The target is the TnpV protein from Collinsella intestinalis.

Target sequence: MAKFVTSRPFSGVRQIKFEQLLETNPEWVAQVSERELEDYLYALEKRYQDRCHQLVEENWEKVLAADPTVQGTATAITVGETISARAREIAMSELLEA

Starting minibinder sequence: SERERKEKIVLAGSKILLRQLFDFNQNIRNQKMLVKNDDDDDGDEEEKQRIISPLDAPFAAAKSILAPKFESLWIWLNS

The predicted pose of the binder on its target:
């Protein structure tokens, strides 16, 4: 099947974890139903999202403790994007270790 | 004090705004990953087009919506 390798049934972090599971535990992936696989990946995605939210909030508090004026400018958006990228890196590492 | 109370309210509000920014950006990233792989040829040129084109406009729109809200919190705090 020419499209077999390029088929991506999930999106975002769910697809990333699915690809890891195919490499690390293909026997389990072959044994579970599609619904069980979807539920598992959605549960992990929720954990990832909750972890990102936690990290963003914690780091925002630290930024403001160091410089409260960040809140009042367009700089808040740039700082928020930086914090979010860092949170995604940390939460992704944790997701792939799960 | 009144200032300390306002500071707590502004912190809570800014956390809500940062969550909205994160969620918006995450939805765009998820949409890009879904579209990327449906019809792709395996070529470096397509990845260069992807890097250049789809995310910048939606992110700029999100920034233009959220930046005034951060400013409003700051103005209220210092009023």
């Amino acid at each position: 099947m020419a499209k077999f390798v390029t088929s991506r049934p999930f999106s975002g972090v769910r697809q990333i974890k699915f690809e890891q599971l195919l490499e690390t535990n293909p026997e389990w992936v072959a044994q579970v139903s599609e619904r069980e696989l979807e539920d598992y990946l959605y549960a992990l995605e929720k954990r990832y999202q909750d972890r990102c939210h936690q990290l963003v909030e914690e780091n925002w508090e630290k930024v403001l403790a160091a410089d409260p004026t960040v809140q009042g400018t367009a700089t808040a958006i740039t700082v928020g994007e930086t914090i979010s990228a860092r949170a995604r890196e940390i939460a992704m590492s944790e997701l792939l270790e799960a | 004090s009144e200032r300390e109370r306002k500071e707590k309210i502004v912190l809570a509000g800014s956390k809500i705004l940062l969550r909205q920014l994160f969620d918006f950006n995450q939805n765009i990233r998820n949409q890009k990953m879904l579209v990327k792989n449906d019809d792709d040829d395996d070529g470096d040129e397509e990845e260069k087009q992807r890097i250049i084109s789809p995310l910048d406009a939606p992110f700029a729109a999100a920034k233009s919506i959220l930046a005034p809200k951060f400013e409003s919190l700051w103005i209220w705090l210092n009023s």

Every structure here is computed, and every verdict on binding is drawn from those models rather than from measurement.

## Step 1: R29I

What happens when R29, on the binder's first helix, becomes isoleucine?

Prediction: R29I is expected to make a stronger binder than the starting design. R29 lies against the target's R88, bringing positive charges together. Isoleucine keeps that contact without the charge, which probably relieves repulsion, and the backbone of binder F22 gains a hydrogen bond to R88. This variant becomes the reference, the best design so far, on which new swaps are made and judged.

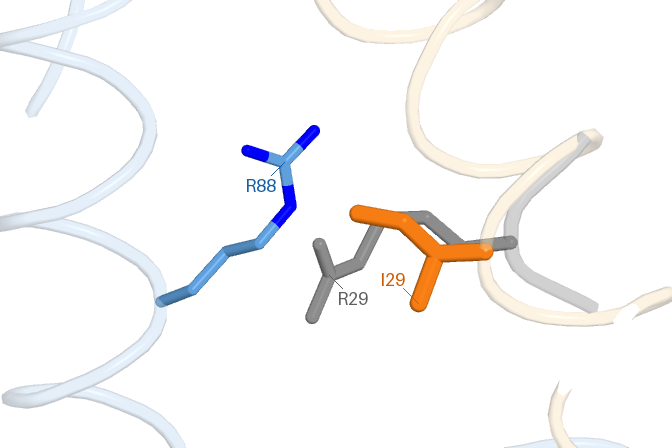
R29I beside target R88, with the old side chain in gray, the new one in orange and the target in blue. Dashes in these pictures mark polar contacts in a single prediction; the discussion ignores those that don't recur across predictions.

## Step 2: D23N

Can neutral asparagine stand in for the binder's D23, on the same helix?

Prediction: D23N is predicted to weaken binding greatly. D23 hydrogen-bonds to target H53, whereas the variant cannot be placed reliably on the target. Since the side chains are nearly the same shape, the charged carboxylate is probably what suits the histidine. D23 stays.

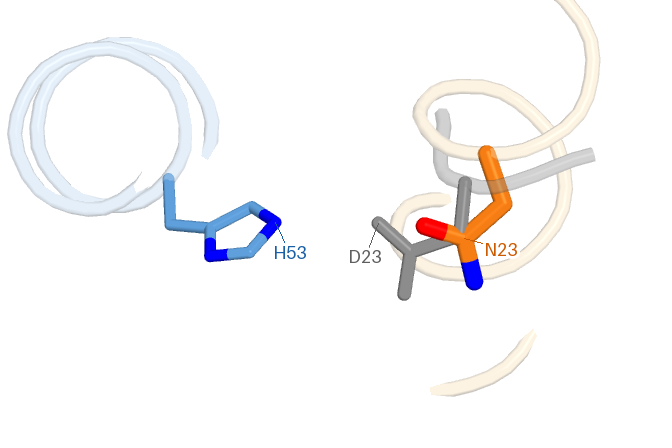
D23N shown with target H53.

## Step 3: L66R

What does arginine do in place of L66, on the binder's second helix?

Prediction: L66R gives a far poorer predicted binder. The leucine only grazes target I77, yet with arginine no dependable complex emerges. A long, charged side chain may be unwelcome beside this nonpolar spot, though so light a contact hardly explains the size of the loss. The reference stands.

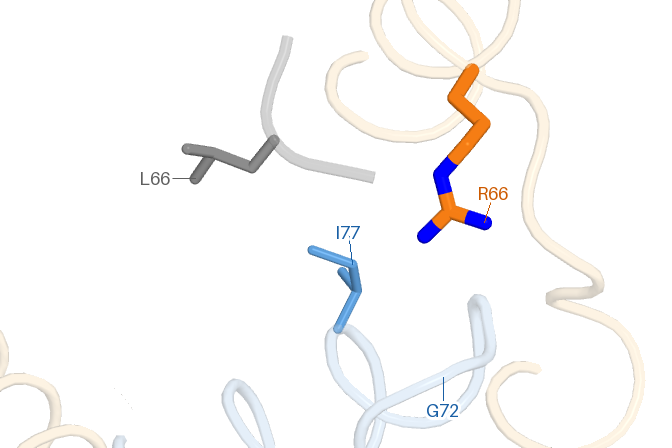
L66R near target G72 and I77, with the variant laid onto the earlier design's pose.

## Step 4: K15R

Does it matter whether lysine or arginine supplies the positive charge at binder position 15?

Prediction: With K15R, the design is expected to be a weaker binder. From the first helix, lysine rests against target E57 and E61 and forms a salt bridge with E61. Arginine keeps all of this and also bridges to E57, so the contacts do not explain the decline. An added salt bridge is no guarantee of improvement, and K15 is retained.

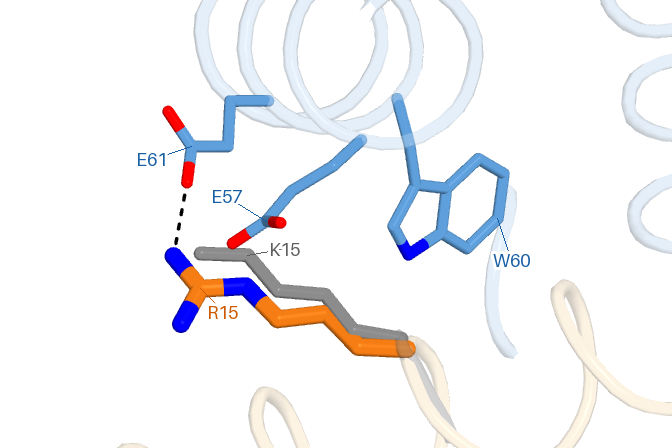
K15R among target E57, W60 and E61.

## Step 5: V10T and F22Y

What if V10T and F22Y each bring a hydroxyl group to the binder's first helix?

Prediction: The pair is predicted to weaken binding sharply and is dropped. Binder V10 merely brushes target Q71, but F22 nestles among target C52, H53, S84 and R88. The variant has no trustworthy binding position. Tyrosine's hydroxyl may not fit that site, although neither swap is tested alone.

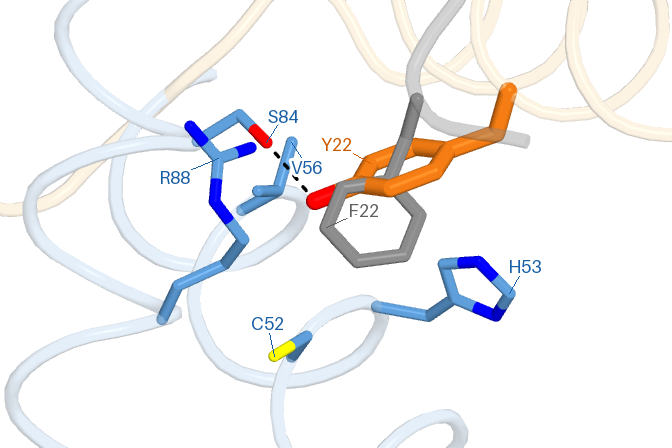
F22Y with target C52, H53, V56, S84 and R88.

## Step 6: N30L

How does leucine fare in place of the binder's N30, where the first helix meets a target loop?

Prediction: N30L yields a much poorer predicted binder. Both side chains lie against target G12, so the contacts offer no clear cause. Perhaps a polar amide suits the exposed backbone of a glycine better than a hydrocarbon does. The reference keeps N30.

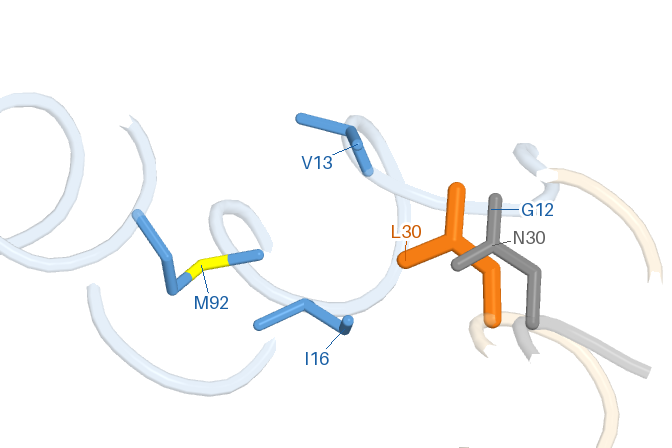
N30L with target G12, V13, I16 and M92, with the old binder laid onto the new pose.

## Step 7: N25Q

What comes of lengthening N25, on the binder's first helix, to glutamine?

Prediction: N25Q leaves predicted binding about the same. Asparagine scarcely reaches target E81 and R88, while the longer glutamine hydrogen-bonds to E81. That bond may do little more than replace bonds to water. The swap is not carried forward.

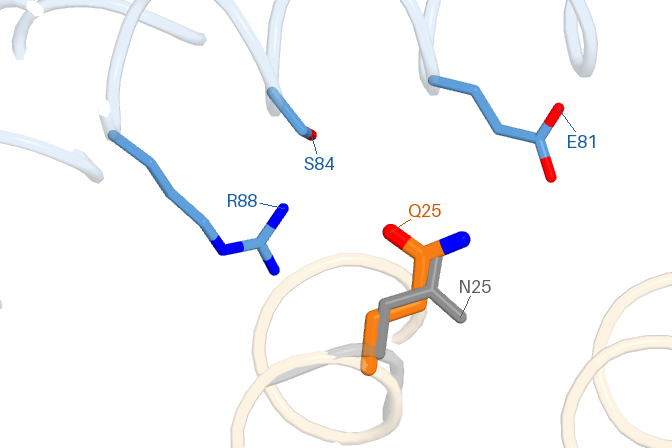
N25Q near target E81, S84 and R88.

## Step 8: A67E and F70L

How does the binder's second helix respond to A67E together with F70L?

Prediction: The variant is expected to bind about as well as the reference. Glutamate makes fuller contact with target I77 than alanine does, while leucine keeps phenylalanine's contact with I77 but loses target A76. Binder K63 also loses its salt bridge to target E81. Gains and losses may cancel, and neither swap is kept.

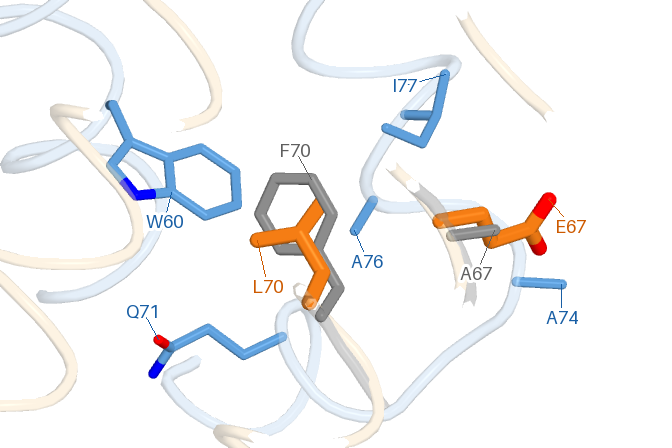
F70L and A67E with target W60, Q71, A74, A76 and I77.

## Step 9: S14N

What happens if the small S14, on the binder's first helix, becomes asparagine?

Prediction: A far weaker binder is expected from S14N. Serine sits against target W60 and hydrogen-bonds to it, but with asparagine the model finds no convincing arrangement. An amide on so short a side chain may be unable to take up a suitable bonding position beside the tryptophan. The swap is discarded.

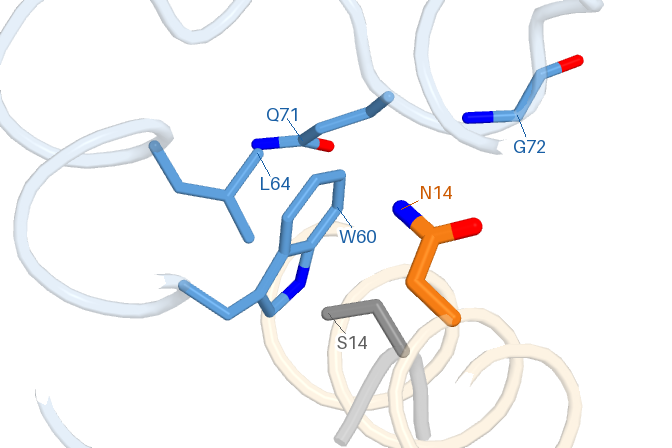
S14N with target W60, L64, Q71 and G72.

## Step 10: L11V and D23N

Does D23N behave differently when L11V accompanies it on the binder's first helix?

Prediction: This combination is also a far poorer predicted binder than the reference, and it is set aside. Binder L11 only skims target W60, L64 and Q71, while D23 bonds to target H53. The variant's placement is uncertain. D23N alone is enough for such a loss, so we learn little about valine.

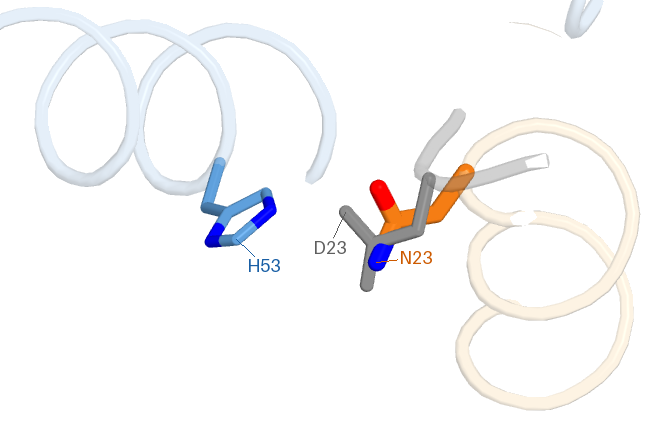
D23N and target H53, with the variant laid onto the earlier design's pose.

## Step 11: Q26H

Can histidine take over the hydrogen bonding of Q26 on the binder's first helix?

Prediction: Q26H is predicted to weaken binding. Glutamine bonds to target R88, whereas histidine bonds to target E45 and Q49 and leans on Q49. The backbone bond from binder F22 to R88 disappears too. The bonds to R88 seem worth more than their replacements, and Q26 stays.

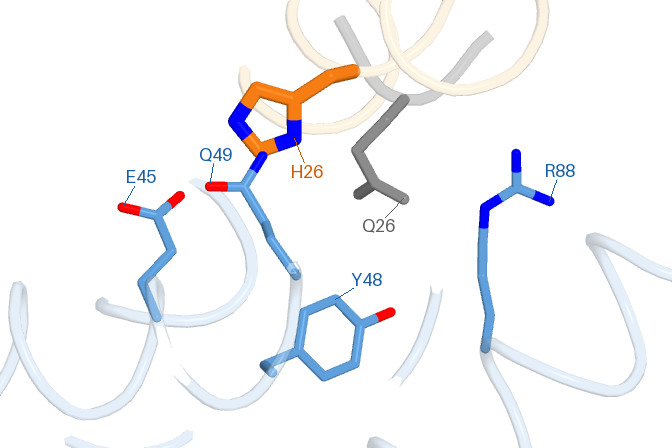
Q26H among target E45, Y48, Q49 and R88.

## Step 12: F22H

What if the binder's F22 trades its ring for that of histidine?

Prediction: F22H is expected to make a much weaker binder. Phenylalanine's fit against target C52, H53, S84 and R88 gives way to a complex that cannot be modelled with confidence. Histidine is smaller and more polar, which suggests that this site prefers a large nonpolar ring, consistent with the tyrosine variant in step 5. F22 remains.

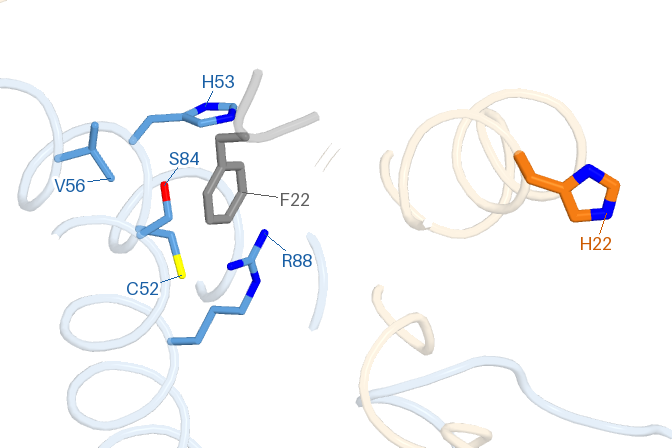
F22H with target C52, H53, V56, S84 and R88, with the variant laid onto the earlier design's pose.

## Step 13: S14Q and N25G

What follows when S14Q lengthens one side chain on the binder's first helix and N25G removes another?

Prediction: Together they are predicted to strengthen binding, and both enter the reference. Q14 preserves serine's contact and hydrogen bond with target W60 and adds a bond to target Q71. Its extra reach may place the amide where asparagine's could not go.

G25 gives up a faint contact with target E81 and stays just within reach of target R88. Elsewhere, binder L18 loses contact with target V56, and binder W74 with target P68 and T69. The new bond is a plausible source of the gain, but the credit cannot be divided between the swaps.

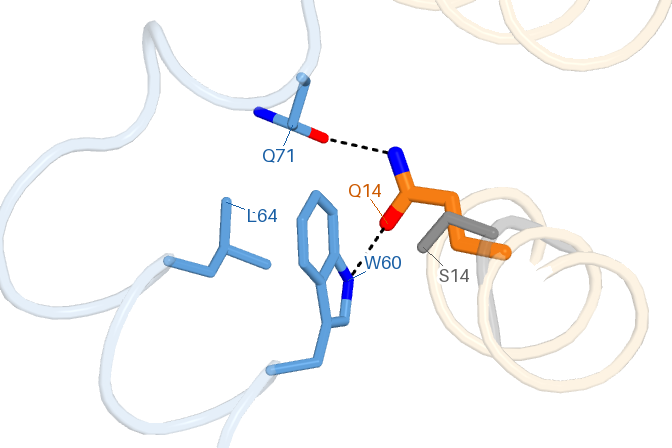
S14Q with target W60, L64 and Q71.

## Step 14: W74Q

How much changes when the bulky W74, on the binder's second helix, becomes glutamine?

Prediction: W74Q is a comparable predicted binder and is not adopted. Tryptophan lies against target Q71 and G72, while glutamine meets G72 and T73 as the binder shifts. Binder E7 and Q14 gain backbone-mediated hydrogen bonds with target Q71, which binder V10 now also contacts. Possibly offsetting this, binder R19 loses its salt bridge to target E57, and binder L21 and F22 part from target G80 and S84, respectively.

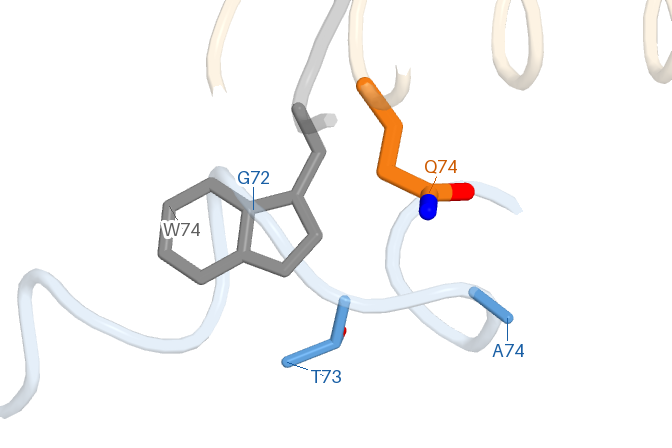
W74Q with target G72, T73 and A74, with the old binder laid onto the new pose.

## Step 15: R19P and L21V

What do R19P and L21V do in the middle of the binder's first helix?

Prediction: They are predicted to weaken binding severely, and the reference is unchanged. R19 lies against target H53, hydrogen-bonds to it and forms a salt bridge with target E57, while L21 covers target G80. No credible docking remains after the swaps. Proline is the likelier cause, since it removes the charge and disrupts helices, but valine may contribute.

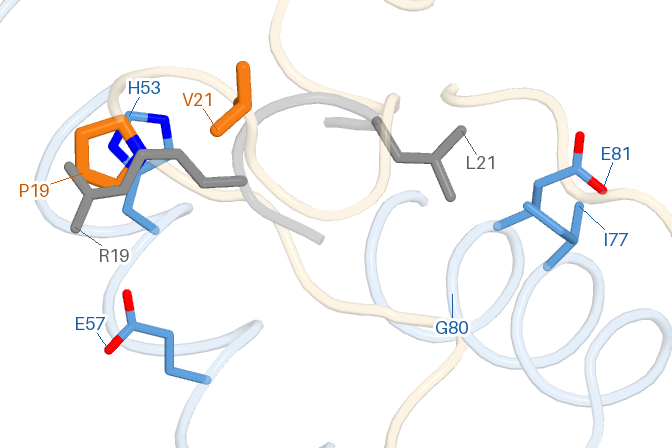
L21V and R19P with target H53, E57, I77, G80 and E81, with the variant laid onto the earlier design's pose.

## Step 16: L11M

Does a flexible methionine make a difference at the binder's L11?

Prediction: L11M is expected to leave binding essentially unchanged. Leucine makes only glancing contact with target W60, E61 and L64, whereas methionine settles against E61. Binder L18 regains target V56, but binder L34 loses target S11. This looks like an even trade, and L11 stays.

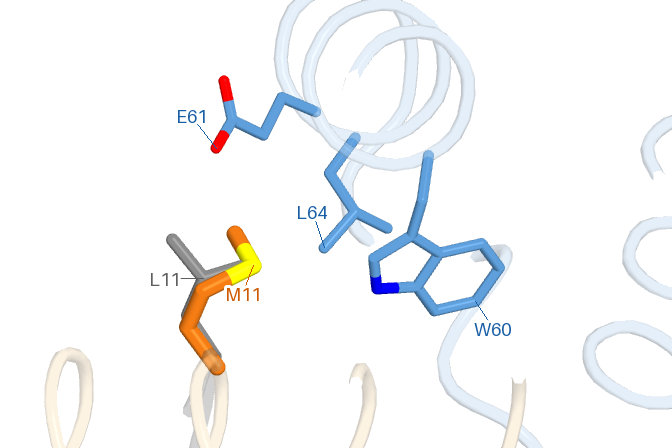
L11M near target W60, E61 and L64.

## Step 17: P54G

What happens when P54, in the binder's second helix, becomes glycine?

Prediction: P54G gives a better predicted binder and joins the reference. Neither residue has a lasting contact with the target. Binder L18 regains target V56 and binder L34 loses target S11, but the same exchange brings no gain in step 16, so the contacts do not explain the result. Removing a rigid proline may let the helices settle differently.

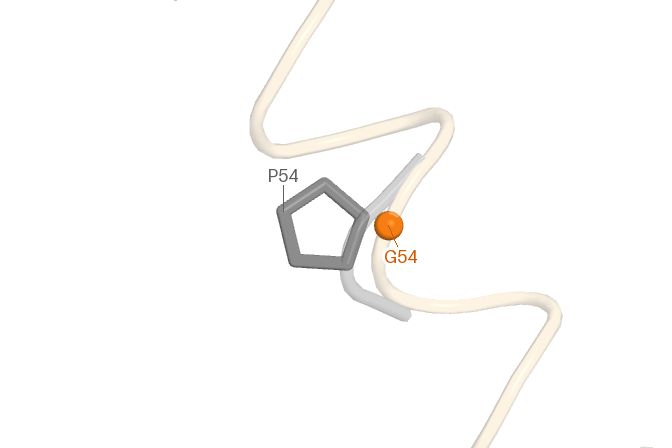
P54G, with no target residue close enough to be drawn.

## Step 18: Q14F and L77K

How does the binder fare with Q14F on its first helix and L77K near the end of its second?

Prediction: This variant is expected to be a far weaker binder, and neither swap is kept. Binder Q14 hydrogen-bonds to target W60 and Q71, while binder L77 only brushes Q71. The modelled complex becomes unreliable. Phenylalanine cannot make glutamine's bonds and may crowd the site, though the lysine's share is unknown.

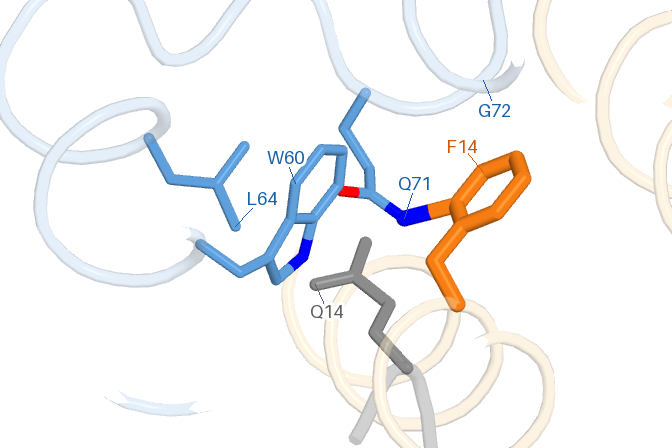
Q14F with target W60, L64, Q71 and G72.

## What does this target want from a binder?

The best design overall carries R29I, S14Q, N25G and P54G. It is a far better predicted binder than the start, and its interface is modelled with confidence.

Final sequence: SERERKEKIVLAGQKILLRQLFDFGQNIINQKMLVKNDDDDDGDEEEKQRIISGLDAPFAAAKSILAPKFESLWIWLNS

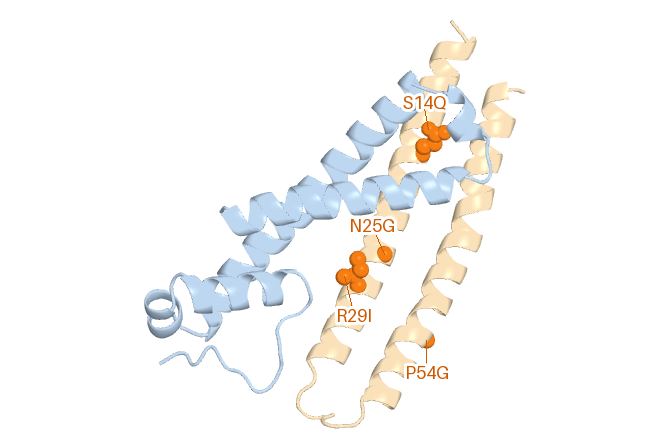
The whole final complex, with the target in pale blue, the binder in pale orange and the side chains that differ from the start as orange spheres.

The predictions favor a first helix that carries most of the interface through a mix of nonpolar and polar side chains. Binder F22 supplies a nonpolar ring for target C52, H53, S84 and R88, while binder L18 covers target V56 and W60. Around target R88, they favor neutral partners: a hydrogen-bonding glutamine at binder position 26 and isoleucine rather than another positive charge at 29.

Elsewhere on that helix, they favor aspartate at 23 for target H53, arginine at 19 for target E57, lysine at 15 for target E61 and asparagine at 30 beside target G12. Binder position 14 appears to need a hydrogen-bonding side chain of suitable reach for target W60, with glutamine doing best, in company with glycine at 25.

The binder's second helix covers target A76, I77 and E81 through F59, K63, A67 and F70. It tolerates the swaps tried at 67, 70 and 74, and does better with glycine than proline at 54.

The predictions argue against neutralizing the binder's D23, making its ring at 22 more polar, or introducing asparagine at 14, arginine at 15 or 66, histidine at 26 or leucine at 30. Proline at 19 and phenylalanine at 14 also look unfavorable, though each appears only alongside another swap.